The target was a SnoaL-like protein from Actinomycetota, possibly a single domain of it: MGTGSLAVVDAWLNAVNRRDADALQRLTHTQVQIAGPRGNGIMDRAVLADWLARAGFSADQLRWFCGGDGSVVVEQDARWTEVSSNDELGRACIASRFVIRDGRVASYQRHDDGLRAALTAAGLSTDDEVLDRAHH

The starting binder was a nanobody (VHH) of 118 residues: EVQLVESGGGLVQPGGSLRLSCAASDYTSSILIMGWYRQAPGKGREFVAAISRGGITNYADSVKGRFTISRDNSKNTVYLQMNSLRAEDTAVYYCAALDSSYLDEFYWGQGTQVTVSS

Co-folded model of the target and the binder:
Amino acid sequence: MGTGSLAVVDAWLNAVNRRDADALQRLTHTQVQIAGPRGNGIMDRAVLADWLARAGFSADQLRWFCGGDGSVVVEQDARWTEVSSNDELGRACIASRFVIRDGRVASYQRHDDGLRAALTAAGLSTDDEVLDRAHH
Amino acid sequence: EVQLVESGGGLVQPGGSLRLSCAASDYTSSILIMGWYRQAPGKGREFVAAISRGGITNYADSVKGRFTISRDNSKNTVYLQMNSLRAEDTAVYYCAALDSSYLDEFYWGQGTQVTVSS
Repeated sequence: MGTGSLAVVDAWLNAVNRRDADALQRLTHTQVQIAGPRGNGIMDRAVLADWLARAGFSADQLRWFCGGDGSVVVEQDARWTEVSSNDELGRACIASRFVIRDGRVASYQRHDDGLRAALTAAGLSTDDEVLDRAHH
Repeated sequence: EVQLVESGGGLVQPGGSLRLSCAASDYTSSILIMGWYRQAPGKGREFVAAISRGGITNYADSVKGRFTISRDNSKNTVYLQMNSLRAEDTAVYYCAALDSSYLDEFYWGQGTQVTVSS
């Protein structure tokens, strides 16, 4: 259960990093919950292709946390580049929170204020860290 | 939609200093990265400096040691302190902001002219 959710998130984040919009959408429900600081909404997954086209987001995944309910939190060393020039715009340590349902991303929220906020929102703690991904 | 209001450009002698400011008129919590680019006549746009909400900075090699970027998160405002200005720093300086609230969106200011006269 948790191992399957980790694999979906890993594949989803790798698709983001390689700009593979088709893979990203196949790993996402047709209607996906996207949440941000100003509110949230259920959106058509096609918004993710638009996101990749306009944003130069990529990230190294640092720490992984998993709940029994399909919740996954990933701490990330994130980088943004300007799409036309590939110049680095900036970096931040952030966290992303996912809900996996039926083998696909059902909810995605970025926590730009970091890991603690993401864990609290997911109902997780540092005790939920996955330290040996080979056994999951 | 984020709007960026720039100020502080002008004419200065070589070796002088200027301080640019750029205020975002929208959400304070959604602006993750703010920064500066510049464009000299006949050249492409060049990265100058950026700063994250958490204070992580990066600079173009050409300005390291001379320029300092800082940020006031409570005002959603970024500052660029430019010291030891040279003729090659002459450019239109553009403020840029990354709004991360929905799915990353990048915004530009109108630009402010910096001229370093020999």

Residues were numbered sequentially along each chain, without an antibody numbering scheme. The site on the target combined helix residues (Trp51, Arg54), strand residues (including Ile34, Trp80, Leu89 to Ile94, Tyr108 and Arg110) and loops bearing Gly36, Pro37 and several acidic side chains, among them Glu82, Glu88 and Asp112. All structures and binding effects described here were computed, and none was measured. Each mutant was made from the best design so far, called the parent, and compared with it.

Leu32 in the binder's CDR1, which packed against the target's Trp80, Ala92 and Asp112, was changed to Asp. Engineered into the parent, the mutation was predicted to loosen binding. No reliable pose emerged, but a carboxylate would probably be poorly suited to a largely nonpolar patch beside another acid.

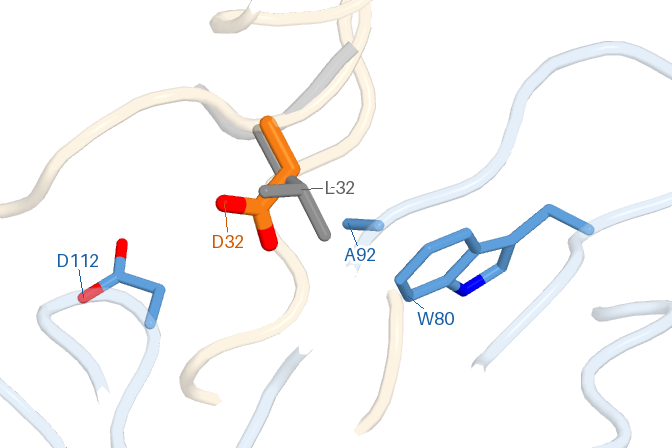
Leu32 to Asp, with the old side chain in gray, the new one in orange and the target's Trp80, Ala92 and Asp112 in blue. Throughout, dashed lines are the polar contacts of just the one model drawn; some don't hold up in repeat predictions, and the text doesn't count them.

Tyr102 in CDR3 lay against the target's Ile34 and Met43 and was mutated to Lys. The computed outcome was a gain in binding, and this mutant became the parent. The lysine rested on the target's Pro37 instead. Its flexible chain may have suited that loop better than a rigid ring, although the contacts alone did not explain the gain.

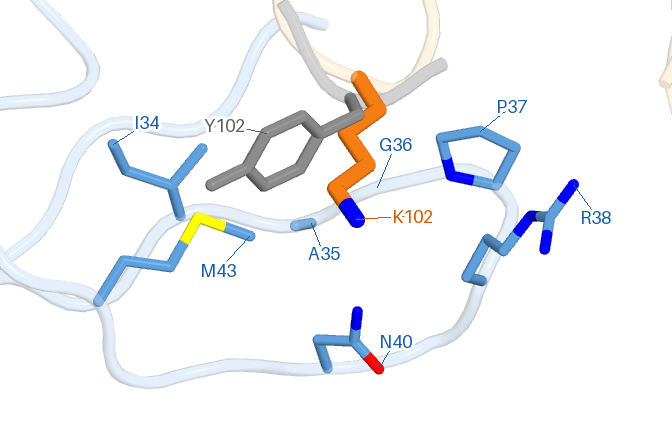
Tyr102 to Lys, with target residues including Ile34, Pro37 and Met43.

Arg53 in CDR2, which only grazed the target's Asp112 and Asp113, was replaced by Ala. This appeared unfavorable to binding in the model. Alanine made no lasting contact with the target. Opposite charges attract without close packing, so the arginine had probably been useful near the two aspartates.

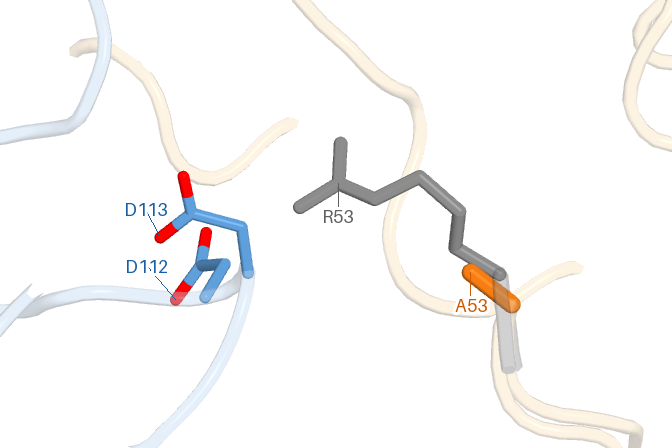
Arg53 to Ala, with the target's Asp112 and Asp113.

Asn58 in CDR2 formed a hydrogen bond with the target's Glu88 and was changed to Arg. The mutant was expected to bind less tightly than the parent. Arginine packed against Glu88 and formed a salt bridge with it, but the binder's Ile56 lost contact with the target's Ala92. The new ion pair evidently did not repay the cost of accommodating the longer side chain.

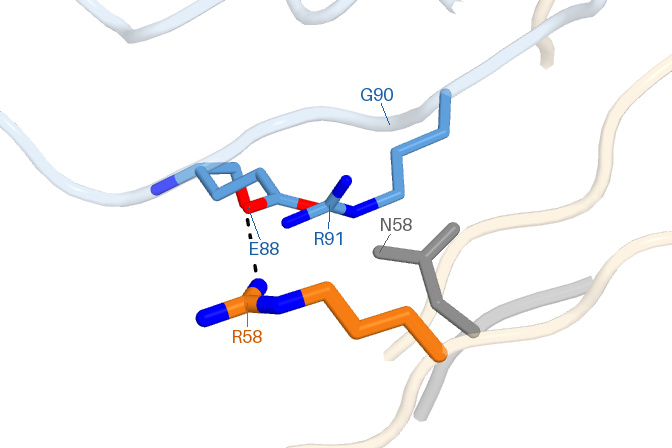
Asn58 to Arg, with the target's Glu88, Gly90 and Arg91.

Ser100 in CDR3, hydrogen-bonded to the target's Asp112, was mutated to Leu. Introducing leucine decreased the predicted affinity. It packed against the target's Trp80 and Asp112 without the hydrogen bond. Elsewhere the binder gained contacts with the target's Leu89 but lost some with Arg91, Ala92 and Asp112. A small polar residue seemed the better neighbor for the aspartate.

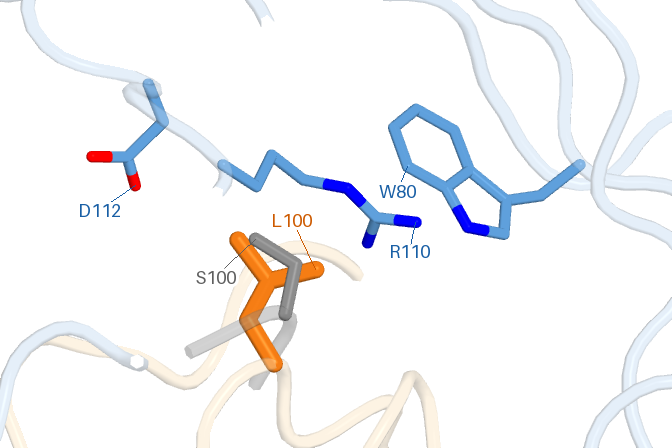
Ser100 to Leu, with the target's Trp80, Arg110 and Asp112.

A double mutant combined Ser100 to Pro with Lys102 to Tyr. In the parent, these residues contacted the target's Asp112 and Pro37, respectively. The pair was predicted to be detrimental to binding. Proline lay against the target's Trp80 and made a backbone hydrogen bond to Arg110, while tyrosine touched Gly36, Pro37 and Met43. Undoing the earlier lysine substitution and losing the serine hydroxyl could both have contributed.

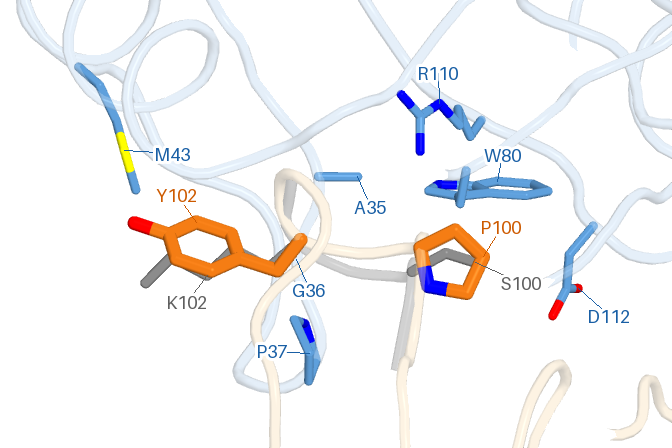
Ser100 to Pro and Lys102 to Tyr, with target residues including Pro37, Met43, Trp80 and Asp112.

Ile33 to Leu was then combined with Ser100 to Pro. Ile33, in CDR1, packed against the target's Trp80, Gly90 and Arg91, and Ser100 bonded to its Asp112. Together the mutations greatly loosened modelled binding. Leucine kept Trp80 and Gly90 but exchanged Arg91 for Leu89, and proline merely rested against Asp112. Altered packing and the missing hydrogen bond were both plausible causes, and their effects could not be separated.

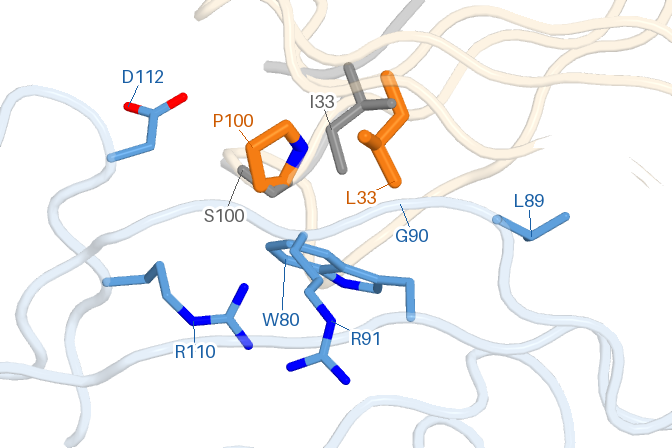
Ile33 to Leu and Ser100 to Pro, with target residues including Trp80, Leu89, Arg91 and Asp112.

Ser100, with its hydrogen bond to the target's Asp112, was next changed to Met alone. The predicted outcome was a loss of binding. Methionine packed against the target's Arg110 and Asp112, and the binder's Phe106 came away from the target's Trp80. As with leucine, nonpolar bulk seemed a poor substitute for the hydroxyl.

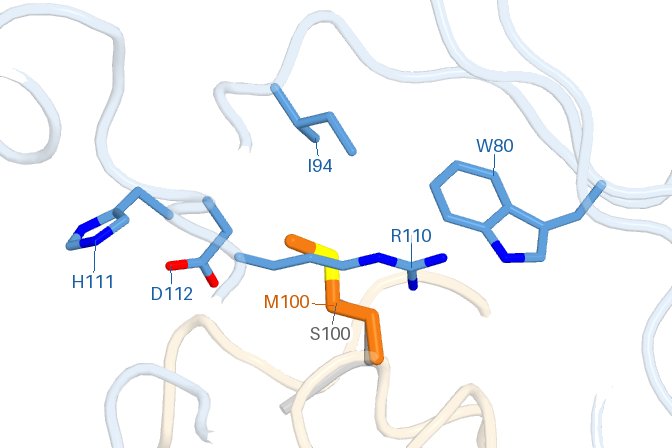
Ser100 to Met, with target residues including Trp80, Arg110 and Asp112.

Ser52 in CDR2, which touched the target's Ala92, was mutated to Phe. The calculation suggested that this was unfavorable to binding. The ring reached the target's Trp80 and the stretch from Leu89 to Ala92, but the binder's Leu32 lost Ala92 and its Ile33 lost Gly90 and Arg91. Phenylalanine apparently gained its contacts by displacing well-placed neighbors.

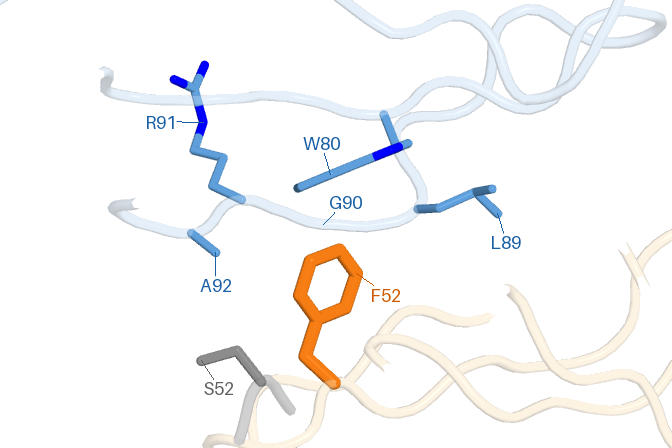
Ser52 to Phe, with the target's Trp80 and Leu89 to Ala92.

The binder's Ile33, seated against the target's Trp80, Gly90 and Arg91, was shortened to Val. This mutant was expected to bind far less tightly than the parent. Valine only brushed the target's Leu89, Gly90 and Arg91, and both it and the binder's Phe106 were out of contact with Trp80. Removing one carbon probably left the side chain too short to fill this space.

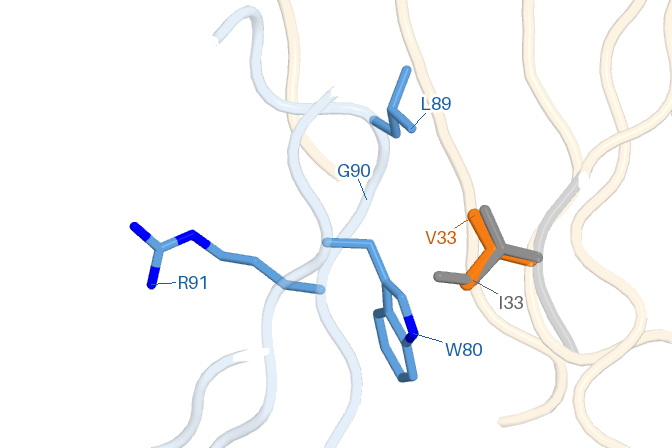
Ile33 to Val, with the target's Trp80, Leu89, Gly90 and Arg91.

The binder's Leu32, in contact with the target's Trp80, Ala92 and Asp112, was replaced by its isomer Ile. The substitution sharply decreased the predicted affinity. Isoleucine touched the same target residues, so the contacts did not explain the loss, although it suggested a position sensitive to side-chain shape.

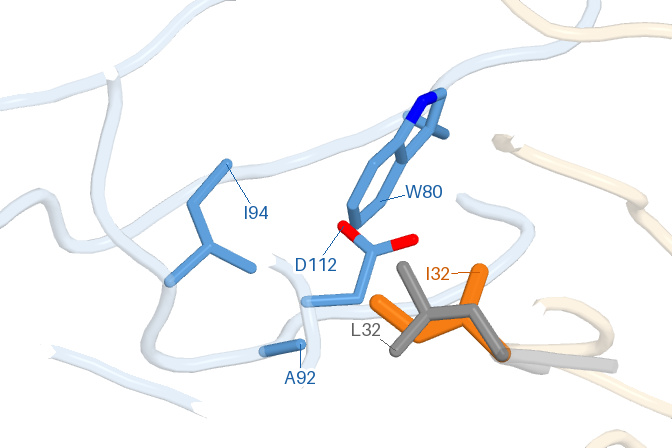
Leu32 to Ile, with the target's Trp80, Ala92, Ile94 and Asp112.

Ile33 of the binder was then changed to Ala, removing most of the side chain that met the target's Trp80, Gly90 and Arg91. Relative to the parent, this was computed to be detrimental. Alanine scarcely reached the target's Leu89, and the pose shifted. The binder's Leu32 lost the target's Ala92 and Asp112, while framework residues Tyr37 and Phe47 met the target's Glu82. This resettling may have offset some lost packing, since the penalty was milder than with valine.

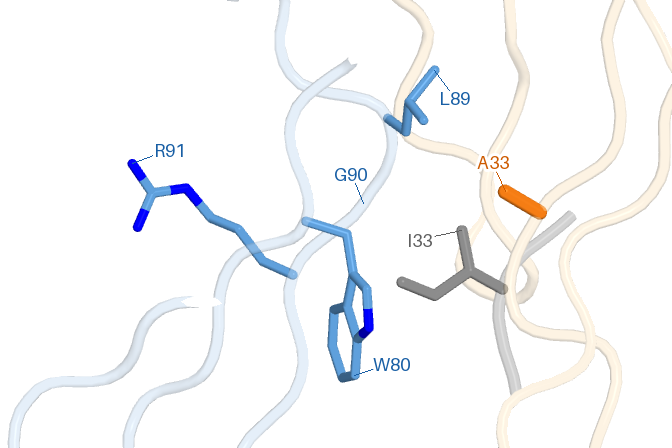
Ile33 to Ala, with the target's Trp80, Leu89, Gly90 and Arg91.

Leu32 of the binder, still against the target's Trp80, Ala92 and Asp112, was mutated to Val. Engineered into the parent, the mutation tightened predicted binding and was carried forward. Valine kept Trp80 and Ala92, gave up Asp112, and the pose shifted. The binder's Tyr37 left the target's Leu89 to form a hydrogen bond with Glu82, and its Ile33 moved from Arg91 to Leu89. Because isoleucine shares valine's branching yet fared poorly, the smaller size probably allowed the better seating.

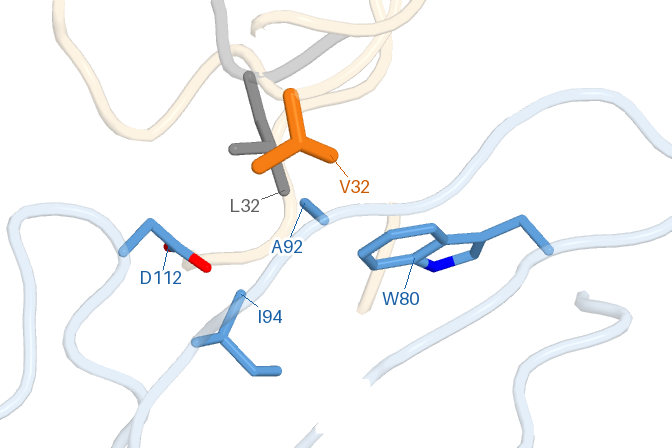
Leu32 to Val, with the target's Trp80, Ala92, Ile94 and Asp112.

Two CDR3 mutations, Ser101 to Lys and Glu105 to Tyr, were made together. The serine lay at the fringe of the target's Ala35, Arg110 and Asp112, and the glutamate rested on its Pro37. The modelled outcome was a gain in binding, and the double mutant became the parent. Lysine packed against Asp112, tyrosine kept the contact with Pro37, and the binder's Arg53 gained a salt bridge to Asp112. Positive charge near an acid and an aromatic ring against proline were both plausible benefits, but neither mutation was tested alone.

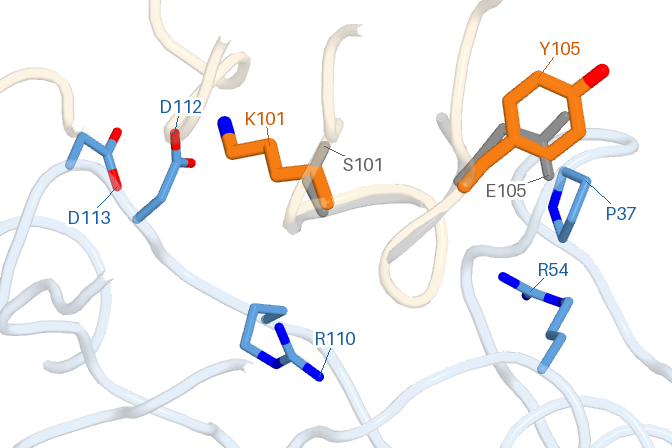
Ser101 to Lys and Glu105 to Tyr, with target residues including Pro37, Arg110 and Asp112.

Asp104 in CDR3 was lengthened to Glu. The aspartate made hydrogen bonds to the target's Trp51 and Trp80, a backbone hydrogen bond with Arg54 and a salt bridge with Arg110, and it packed against Ala55, Phe57 and Trp80. The mutation appeared strongly unfavorable to computed binding. Glutamate kept the polar bonds but lost Phe57. The binder's Arg53 also lost its salt bridge to the target's Asp112, and its Asp99 came close to that like charge. The extra methylene probably preserved the local bonds at the expense of the surrounding fit.

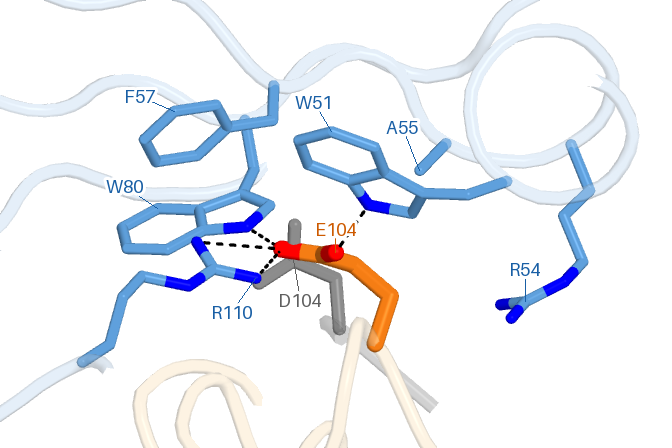
Asp104 to Glu, with target residues including Trp51, Phe57, Trp80 and Arg110.

Lys101 to Ser and Lys102 to Tyr restored two of the binder's starting residues. The lysines had been lying against the target's Asp112 and Gly36, respectively. This mutant was expected to bind much less tightly than the parent. Serine only skimmed the target's Gly36 to Arg38, tyrosine returned to Ile34 and Met43, and the binder's Tyr105 lost the target's Pro37. Lost positive charge and rearranged CDR3 packing may both have mattered, and neither reversal could be singled out.

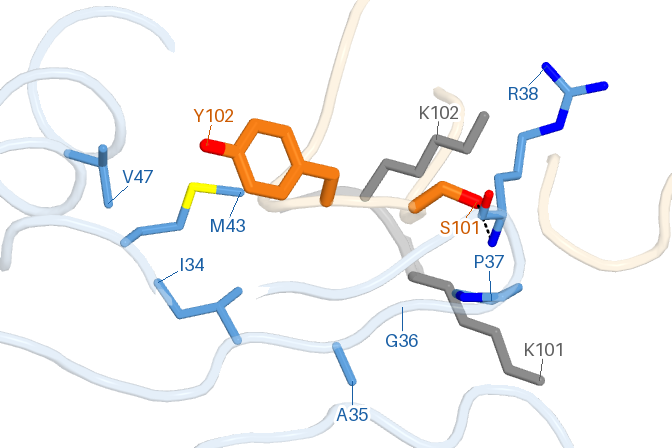
Lys101 to Ser and Lys102 to Tyr, with target residues including Ile34, Gly36, Pro37 and Met43.

Ile33 to Glu was paired with Leu103 to Pro. Ile33 packed against the target's Trp80, Leu89 and Gly90. Leu103, in CDR3, packed against the target's Ile34, Gly36, Trp51 and Tyr108 and made a backbone hydrogen bond with Arg54. Introducing both greatly decreased the predicted affinity, and the complex could not be modelled with confidence. Either a charge on a nonpolar patch or a proline that shortened a packed side chain and constrained the loop could have been responsible.

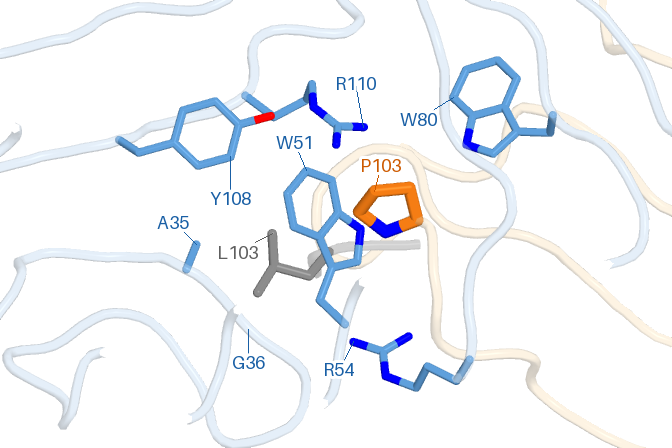
Leu103 to Pro, with the mutant laid onto the parent's pose beside target residues including Trp51, Arg54 and Tyr108.

The best design overall carried Leu32 to Val, Ser101 to Lys, Tyr102 to Lys and Glu105 to Tyr. It was predicted to bind far better than the starting nanobody, and its interface was modelled with confidence.

Its sequence was: EVQLVESGGGLVQPGGSLRLSCAASDYTSSIVIMGWYRQAPGKGREFVAAISRGGITNYADSVKGRFTISRDNSKNTVYLQMNSLRAEDTAVYYCAALDSKKLDYFYWGQGTQVTVSS

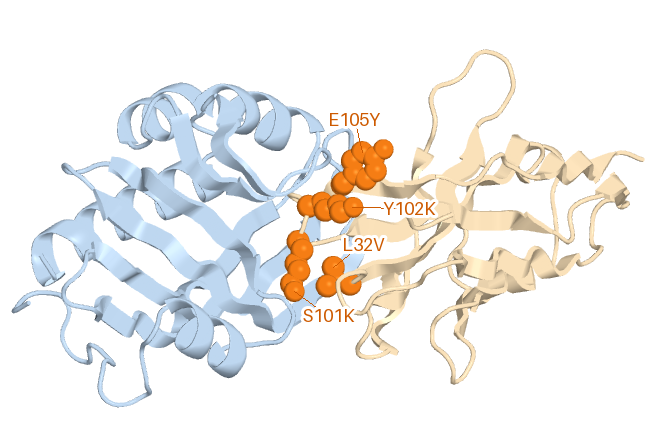
The final complex, with the target in pale blue, the binder in pale orange and the side chains that differ from the start as orange spheres.

The predictions favored a binder that fitted closely around the target's Trp80. In CDR1 this meant a small nonpolar Val at position 32 and Ile at 33, long enough to reach the target's Trp80, Leu89 and Gly90. In CDR3 it meant a short acid, Asp104, bonded to the target's Trp51, Trp80 and Arg110. Beside it, the binder's Leu103 filled the hydrophobic patch at the target's Ile34, Trp51 and Tyr108, although it was never varied alone.

Around this core, the models favored positive charge near the target's Asp112, supplied by Arg53 and probably Lys101, and Lys over Tyr at position 102. Tyr105, against the target's Pro37, was supported only in combination with Lys101. Small polar residues were preferred at binder positions 52, 58 and 100. The changes to avoid, on these predictions, were added bulk at those three positions, Asp or Ile at 32, a shorter side chain at 33, loss of Arg53 and a longer acid at 104. Added contacts, even a salt bridge, brought no predicted gain when they came at the cost of a neighbor's fit.